Point mutations in an antibody Fv against a Ferrimonas DUF3718 protein

The starting design was an antibody Fv modelled against helices and adjoining loops of a DUF3718 domain-containing protein from Ferrimonas. All structures and reported effects were computed, not measured. Residues are numbered sequentially along each chain rather than by an antibody scheme.

Target: MKALTLTAVTLAASLAIPAQAAMTSAMEQSLIATCKASLTDSKLRFNKTMKVYRVNPYRVLDKLVCNGEDIATFAENHGASNNADYIRDRFLPGRVTIQDIAMHSNHLEVWFEQ

Starting design: VH: QVQLQESGPGLVKPSETLSLTCTVSGFSVDDYDWHWVRQAPGKGLEWLGVISMSGYSLYNTPFTSRLTISVDTSKNQFSLKLSSVTAADTAVYYCARADDGYLDHWGQGTLVTVSS VL: EIVLTQSPDFQSVTPKEKVTITCRASQSVGKQLHWYQQKPDQSPKLLIKHASTLESGIPSRFSGSGSGTDFTLTINSLEAEDAATYYCQQGYRAEATFGQGTKLEIK

Structure prediction before any mutation:
């Protein structure tokens, strides 16, 4: 028996995927604030910013890229070496493996004027 | 002077939730990282978790599904909830303040016994 | 997971003698290794932070050394009040780890 029925159903699932990958304006603003707060070189100000903007450092900081640099390198290259050390010591994995390198494909990248 | 004081029930039934509070004086609970550490009778120290100044918590892997640490800024307290307890959760529970990853101030500890 | 192994587990010591306790980490913790004293029925008390920095109020007979994976706590001229259990703890990661403890008793 011949089946002649073709349903030109465009996949509603394909329309949902871009929305799940997109960063919201509120999330972007929170991540930009976090990047900028790292440059204060004050761990108290840095933590207060993350608290106010509801940024979980244990889930976010190992994925956060500020103007093309991971947040610890970003802080260090802008003279905030105390915050760079704080971030590496408290929030980045103590081990870097091939699996950690693969995680970079899921990073949270923000761009902003300094 | 910094003082930490644990409080809560000393006896908890199996399968129930253990709930403890640490009352902080001398410093704001918002300005430091706060830890829970326990010690089973005759055993060593076991780290349970931390709540950071950011308000977010990290837990020791075996406790991830049962443990909640939270802060109440208005009372200058932080707390521990451990669900589904068994006799293995019988221990002295300590709250502690951290600065730069070391625990410089400790509460006096409170014994919690899990028994029918 | 970083595992800290202390040695010895137990030591009986004569007053005024030198005591050495070691802590070995399963991977490098840099200088992020801290020492605590716990007397019977008391809370732990911080002795040494960052491997070698004495906490305020701790007697100078206590000292610490090491970096990376191998660390030592030394008591130069033991006092009777030093009878306690001693723990090392790594602060290299947020998931803190304690050694199993070293119990010192006085002969």
């Amino acid at each position: 028996m011949k089946a002649l029925t073709l349903t030109a159903v465009t996949l509603a699932a394909s329309l949902a995927i871009p929305a799940q990958a997109a960063m919201t304006s509120a999330m972007e603003q929170s991540l930009i604030a976090t990047c900028k707060a790292s440059l204060t070189d004050s761990k108290l100000r840095f933590n207060k910013t993350m608290k106010v903007y509801r940024v979980n450092p244990y889930r976010v900081l190992d994925k956060l890229v500020c103007n093309g640099e991971d947040i610890a390198t970003f802080a260090e290259n802008h003279g905030a070496s105390n915050n760079a050390d704080y971030i590496r010591d408290r929030f980045l994995p103590g081990r870097v493996t091939i699996q950690d390198i693969a995680m970079h494909s899921n990073h949270l990248e923000v761009w902003f004027e300094q | 002077q910094v003082q930490l004081q644990e409080s809560g029930p000393g006896l908890v039934k199996p399968s129930e939730t253990l709930s403890l509070t640490c009352t902080v004086s001398g410093f704001s609970v918002d300005d430091y990282d706060w830890h829970w550490v326990r010690q089973a009778p005759g055993k060593g120290l076991e780290w349970l978790g931390v709540i950071s100044m950011s308000g977010y918590s990290l837990y020791n892997t075996p406790f991830t599904s049962r443990l909640t640490i939270s802060v109440d800024t208005s009372k200058n307290q932080f707390s521990l909830k451990l669900s589904s307890v068994t006799a293995a959760d019988t221990a002295v529970y300590y709250c502690a303040r951290a600065d730069d990853g070391y625990l410089d101030h400790w509460g006096q500890g409170t014994l919690v016994t899990v028994s029918s | 997971e970083i595992v800290l192994t202390q040695s010895p587990d137990f030591q009986s010591v004569t007053p005024k003698e030198k005591v050495t306790i070691t802590c070995r980490a399963s991977q490098s913790v840099g200088k992020q290794l801290h020492w605590y004293q716990q007397k019977p029925d008391q809370s732990p008390k911080l002795l040494i932070k960052h491997a070698s920095t004495l906490e305020s109020g701790i007697p100078s007979r206590f000292s610490g050394s090491g970096s990376g994976t191998d660390f030592t706590l030394t008591i130069n001229s033991l006092e009777a009040e030093d009878a306690a259990t001693y723990y090392c703890q790594q602060g290299y990661r947020a998931e803190a780890t304690f050694g199993q403890g070293t119990k010192l008793e006085i002969k």

CDR-H2 supplied most of the packing. Heavy Met53 lay against target Lys43, Leu44 and Asn47, heavy Ser54 against target Met50 and Pro57, and heavy Ser52 and Leu58 against target Tyr58. Heavy Tyr56 ran along target Arg54 to Pro57, hydrogen-bonding to the Arg54 backbone. Heavy Asp30 and Asp99 formed salt bridges with target Lys51 and Lys43, respectively, while heavy Asp100 sat near the like charge of target Asp89. Light Gly91 and Tyr92 made backbone hydrogen bonds to target Arg90.

(1) The heavy S52V change in CDR-H2 hurt predicted binding severely. The serine had rested against target Tyr58, and the mutant could not be placed on the target with confidence. A branched valine probably needed more room than was available beside the aromatic ring.

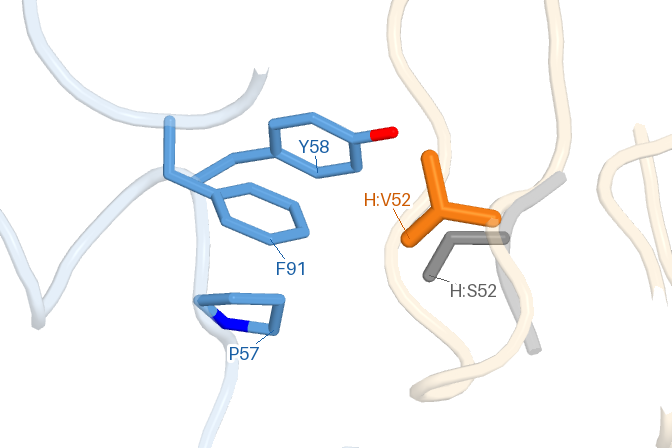
Heavy S52V laid onto the earlier pose, with the old side chain gray, the new one orange, and target Pro57, Tyr58 and Phe91 blue. Only one of the repeated predictions is pictured each time, with dashes for its possible hydrogen bonds; the text counts only contacts that most of the models share.

(2) As a result of heavy D31L in CDR-H1, predicted affinity decreased sharply. The aspartate had only grazed target Leu44. Pairing two leucines might seem attractive, but no reliable complex emerged. So slight a contact did not explain the loss, although the position may favor a polar side chain.

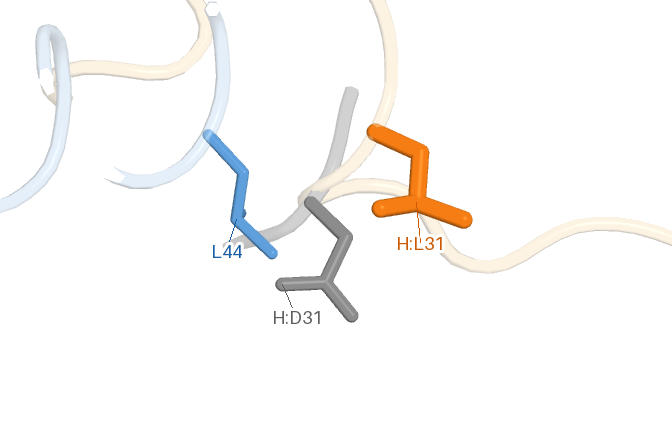
Heavy D31L beside target Leu44.

(3) Our model suggested that heavy S57T in CDR-H2 greatly hindered recognition of the target. The serine had made only marginal contact with target Tyr58, yet one added methyl group left the binding mode uncertain. Branching near the backbone may have disturbed the flanking heavy Tyr56 and Leu58, both of which lay on the target.

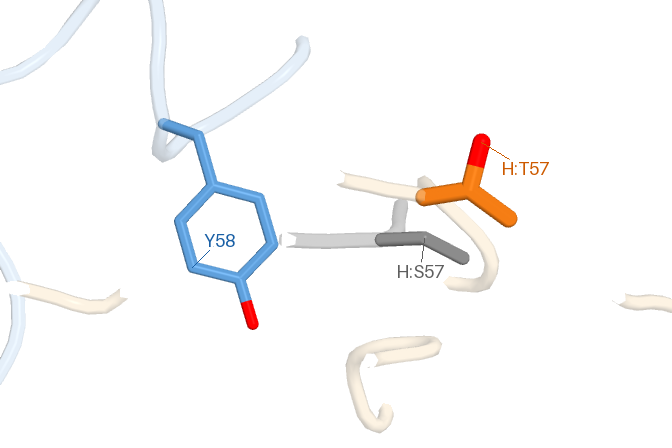
Heavy S57T beside target Tyr58.

(4) Heavy S54I, when placed in the incumbent, seemed highly unfavorable to modelled binding. This CDR-H2 serine had fitted against the helical target residues Met50 and Pro57, and the mutant found no convincing orientation. Both neighbors are nonpolar, so the bulk of isoleucine was a likelier obstacle than its hydrophobicity.

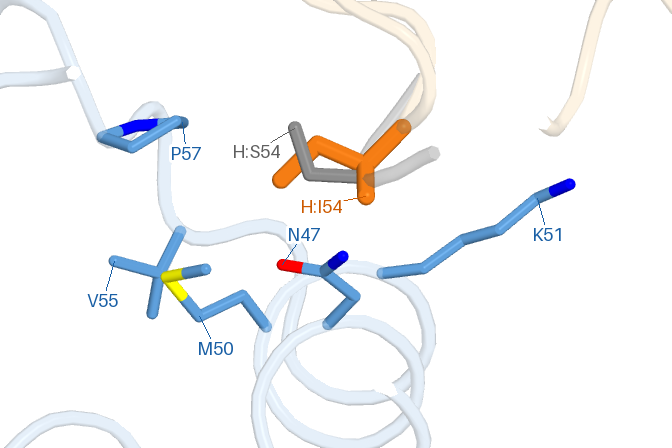
Heavy S54I among target Asn47, Met50, Lys51, Val55 and Pro57.

(5) After heavy G101S in CDR-H3, the predicted affinity for the target was lower. The glycine had just brushed target Arg90, and with serine the complex was no longer well defined. Even a small side chain may have crowded the arginine or restricted a loop shape accessible to glycine.

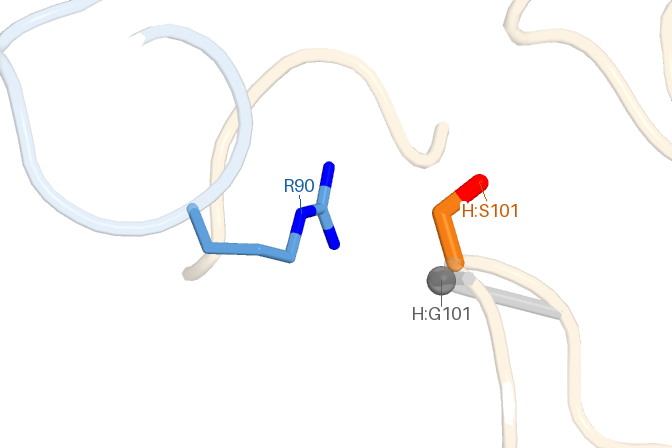
Heavy G101S laid onto the earlier pose, next to target Arg90.

(6) The heavy S54Y change badly hurt computed binding. The serine's fit against target Met50 and Pro57 gave way to an uncertain placement. An aromatic ring thus fared as poorly as isoleucine, which suggested that the site had little space for a larger residue.

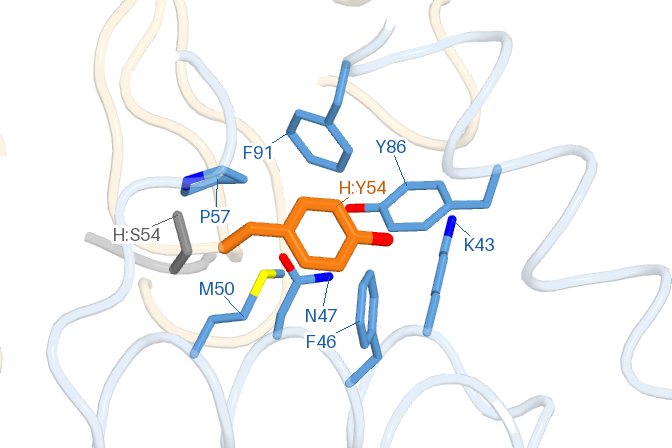
Heavy S54Y laid onto the earlier pose, among target Phe46, Asn47, Met50, Pro57 and Tyr86.

(7) As a result of heavy S52W, expected affinity fell steeply. Tryptophan could in principle stack on target Tyr58, where the serine had rested, but no dependable pose was obtained. As with valine, crowding was the simplest interpretation.

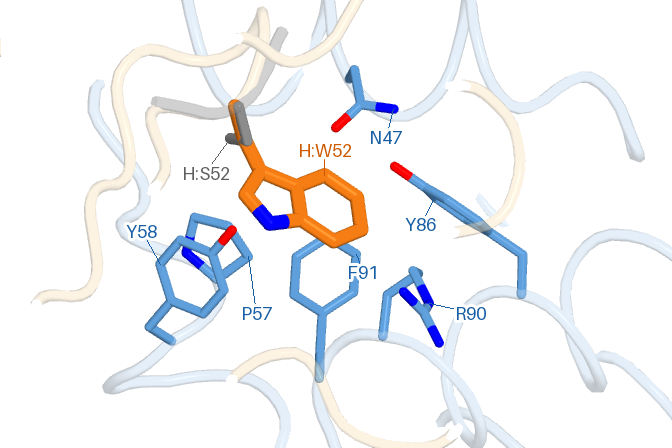
Heavy S52W laid onto the earlier pose, among target Pro57, Tyr58, Tyr86, Arg90 and Phe91.

(8) Our model suggested that light R93E in CDR-L3 strongly hindered recognition. The arginine had lightly touched target Asp89, Arg90 and Gly94, and the charge reversal left no trustworthy complex. Glutamate may have been repelled by target Asp89, which already had heavy Asp100 nearby.

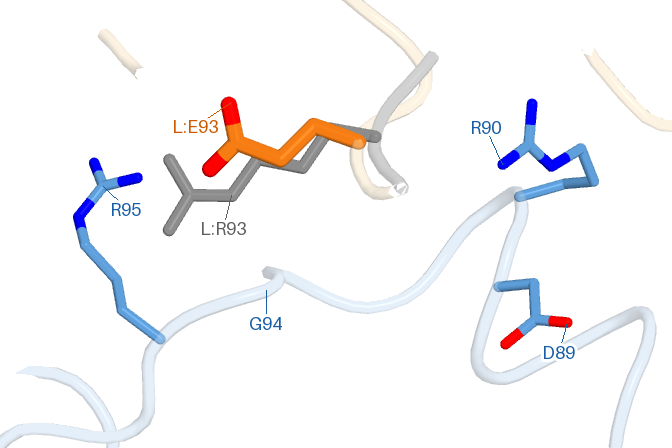
Light R93E laid onto the earlier pose, near target Asp89, Arg90, Gly94 and Arg95.

(9) Heavy G101W, introduced into the incumbent, appeared very unfavorable to predicted binding. Glycine had made a glancing contact with target Arg90, whereas the mutant could not be positioned reliably. The penalty exceeded that of serine, consistent with limited room at this point in CDR-H3.

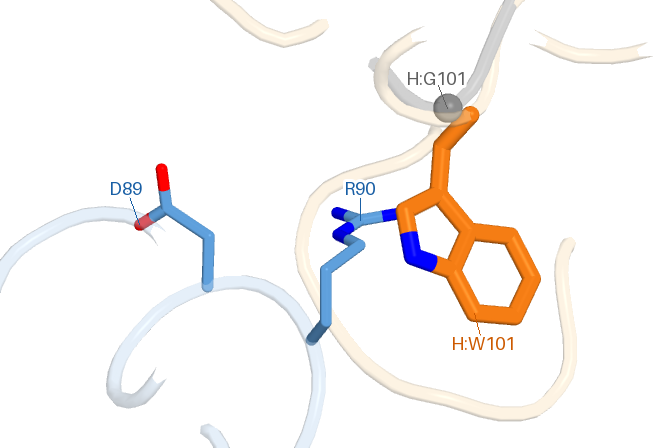
Heavy G101W laid onto the earlier pose, near target Asp89 and Arg90.

(10) After light A51V in CDR-L2, the computed affinity for the target was higher. Neither alanine nor valine made a persistent contact with the target, so the contacts did not explain the gain. An indirect effect on packing beneath the light-chain loops was possible. This mutant replaced the starting design as the incumbent.

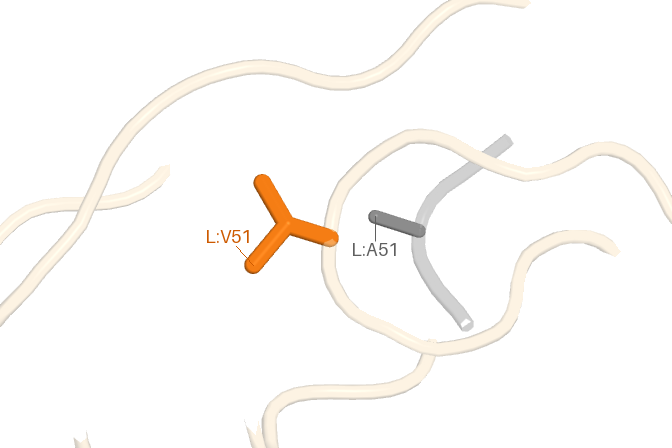
Light A51V, with no target residue close enough to be drawn.

(11) The heavy S52F change greatly hurt predicted binding relative to the new incumbent. Phenylalanine replaced the serine lying against target Tyr58, and no credible pose resulted. Valine, tryptophan and phenylalanine differ in shape but are all larger than serine, which again pointed to a size limit.

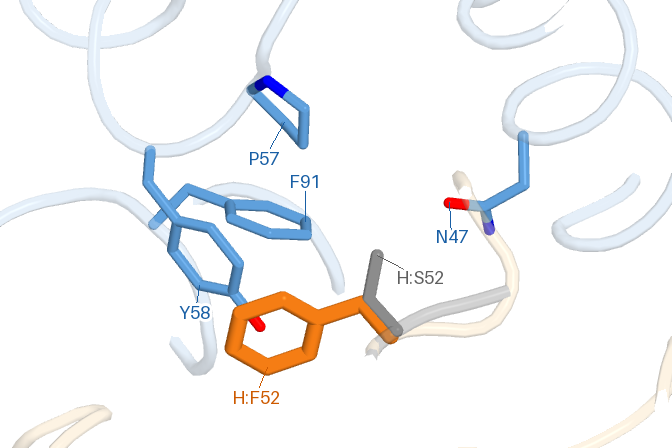
Heavy S52F laid onto the earlier pose, among target Asn47, Pro57, Tyr58 and Phe91.

(12) As a result of light A94S in CDR-L3, predicted affinity increased. Alanine had simply leaned on target Tyr58. Serine kept that contact and added hydrogen bonds to Tyr58 and to the backbone of target Arg90, including one between the two main chains. Target Arg90 also gained hydrogen bonds from light Gln32 and the heavy Asp100 backbone, while light Arg93 settled against target Leu92. The hydroxyl apparently satisfied nearby polar groups at little cost in volume. The mutation was carried forward with light A51V.

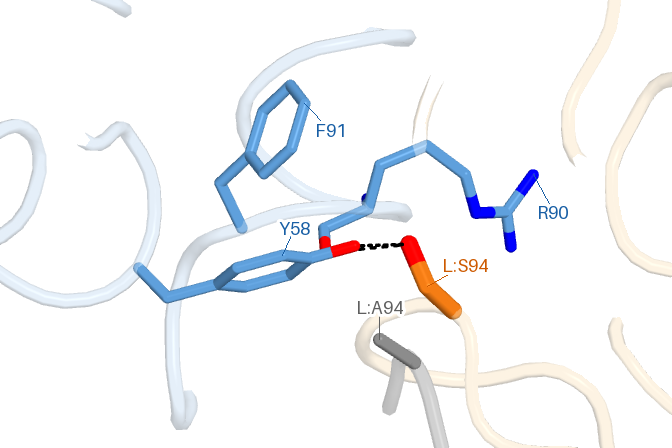
Light A94S with target Tyr58, Arg90 and Phe91.

(13) Our model suggested that heavy D31N did not appreciably affect recognition. Asparagine skimmed target Leu44 just as aspartate had. Set beside the leucine result, this implied that polarity mattered more here than negative charge. The incumbent was retained.

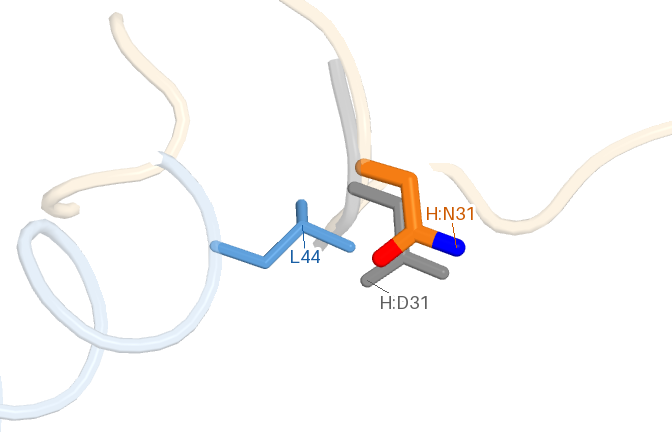
Heavy D31N beside target Leu44.

(14) Heavy G101K, when placed in the incumbent, seemed strongly unfavorable to modelled binding. Where glycine had scarcely reached target Arg90, lysine lay against it and hydrogen-bonded to the target Leu92 backbone, but the Fv shifted. Heavy Asp31 and Asp33 picked up polar contacts with target Arg90, and heavy Val50 met target Tyr58. Meanwhile, heavy Asp30 lost its salt bridge to target Lys51, and heavy Met53 and Ser54 parted from target Asn47 and Pro57, respectively. The new contacts apparently did not compensate for the disturbed fit along the helices.

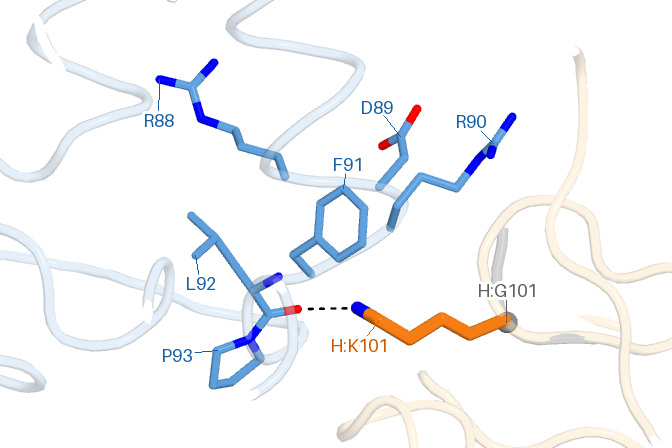
Heavy G101K with the old binder laid onto the new pose, alongside target Arg88 to Pro93.

(15) After heavy S52G, the predicted affinity for the target was higher. Glycine kept only a faint contact with target Tyr58, against which serine had packed. Light Ser94 lost its hydrogen bond to that tyrosine, while light Tyr92 gained packing against target Pro93. Given the results with larger residues, removing the side chain probably relieved crowding or let CDR-H2 relax. This mutant became the incumbent, retaining light A51V/A94S.

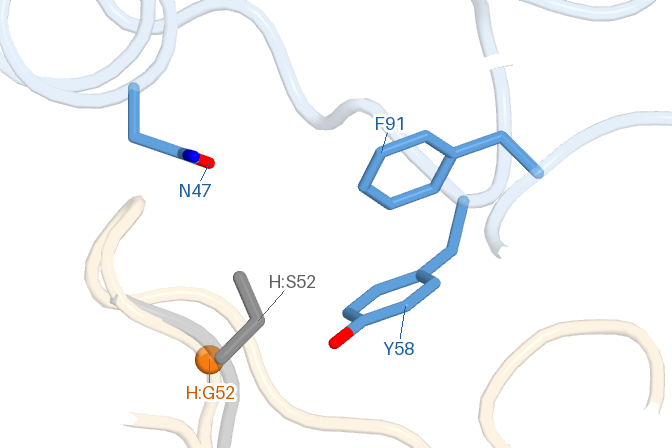
Heavy S52G with target Asn47, Tyr58 and Phe91.

(16) The light R93L change was roughly neutral for predicted binding. In the incumbent, the arginine formed a salt bridge with target Asp62, shared a main-chain hydrogen bond with target Asp89 and lay against target Leu92 and Pro93. Leucine gave up the salt bridge, kept the rest and reached target Phe91. Light Gln32 moved from target Arg90 to Asp89, and light Tyr92 likewise left target Pro93 and Gly94 for Asp89. The new contacts may have offset those lost, so a positive charge seemed dispensable. The mutation was not kept.

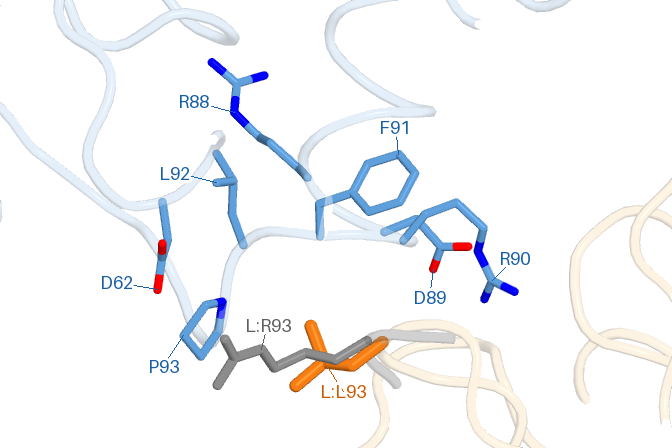
Light R93L with target Asp62 and Arg88 to Pro93.

(17) With heavy D99N in CDR-H3, computed affinity held about level. The aspartate's salt bridge to target Lys43 disappeared, and asparagine found no lasting partner on the target. Light Gln32 again switched from target Arg90 to Asp89, and light Tyr92 gained a hydrogen bond to the target Pro93 backbone. Either the salt bridge contributed little or these adjustments compensated for it. The incumbent stood.

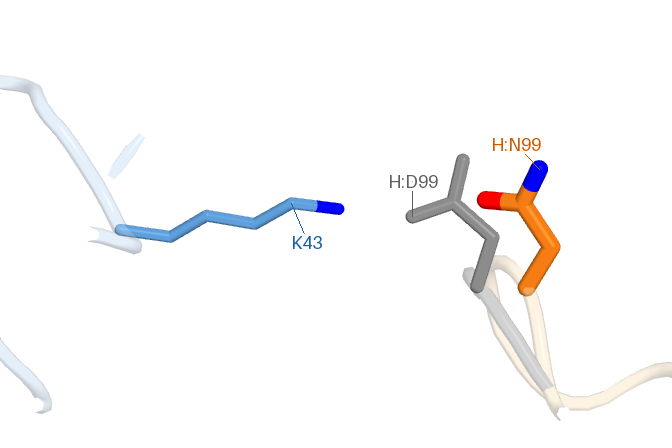
Heavy D99N beside target Lys43.

(18) Our model suggested that heavy D31E left recognition essentially unchanged. The aspartate by now rested against target Leu44, and glutamate did the same. Tolerance of the longer acid fitted a preference for polarity without a strict length requirement. The mutation was not adopted.

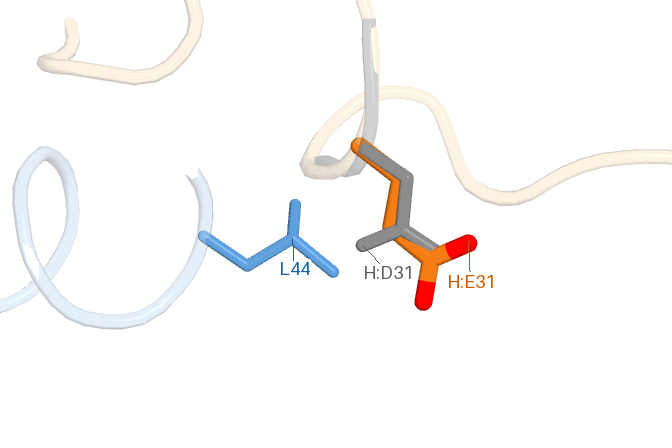
Heavy D31E beside target Leu44.

The best design overall was mutant 15, which combined heavy S52G with light A51V/A94S. Its predicted binding was far better than that of the starting design, and its interface was modelled with confidence.

Final design: VH: QVQLQESGPGLVKPSETLSLTCTVSGFSVDDYDWHWVRQAPGKGLEWLGVIGMSGYSLYNTPFTSRLTISVDTSKNQFSLKLSSVTAADTAVYYCARADDGYLDHWGQGTLVTVSS VL: EIVLTQSPDFQSVTPKEKVTITCRASQSVGKQLHWYQQKPDQSPKLLIKHVSTLESGIPSRFSGSGSGTDFTLTINSLEAEDAATYYCQQGYRSEATFGQGTKLEIK

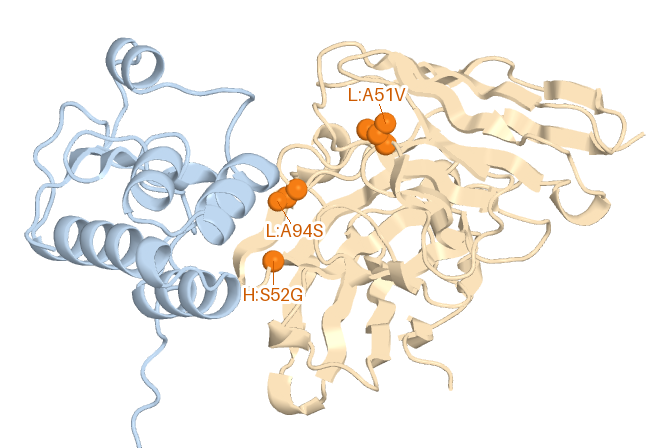
The whole final complex, with the target pale blue, the binder pale orange and the side chains that differ from the start shown as orange spheres.

The predictions favored a binder that engaged two regions of this target. In the first, CDR-H2 supplied large packing residues: heavy Met53 against target Lys43, Asn47 and Tyr86, heavy Tyr56 along target Arg54 to Tyr58, and heavy Leu58 against target Tyr58. These three were never varied, so their importance was inferred from contacts alone. Their neighbors did best when small, with glycine at heavy 52 and serine at heavy 54 and 57.

In the second region, CDR-L3 followed target Asp89 to Gly94, largely through hydrogen bonds involving backbone atoms and centered on Arg90. The predictions favored a small hydroxyl side chain at light 94, arginine or leucine at light 93, and glycine at nearby heavy 101. Elsewhere they accepted aspartate, asparagine or glutamate at heavy 31, did not require the heavy Asp99 salt bridge, and preferred valine to alanine at light 51, outside the contact surface. They argued against added bulk at heavy 52, 54, 57 and 101, a hydrophobic leucine at heavy 31, and a negative charge at light 93 near target Asp62 and Asp89.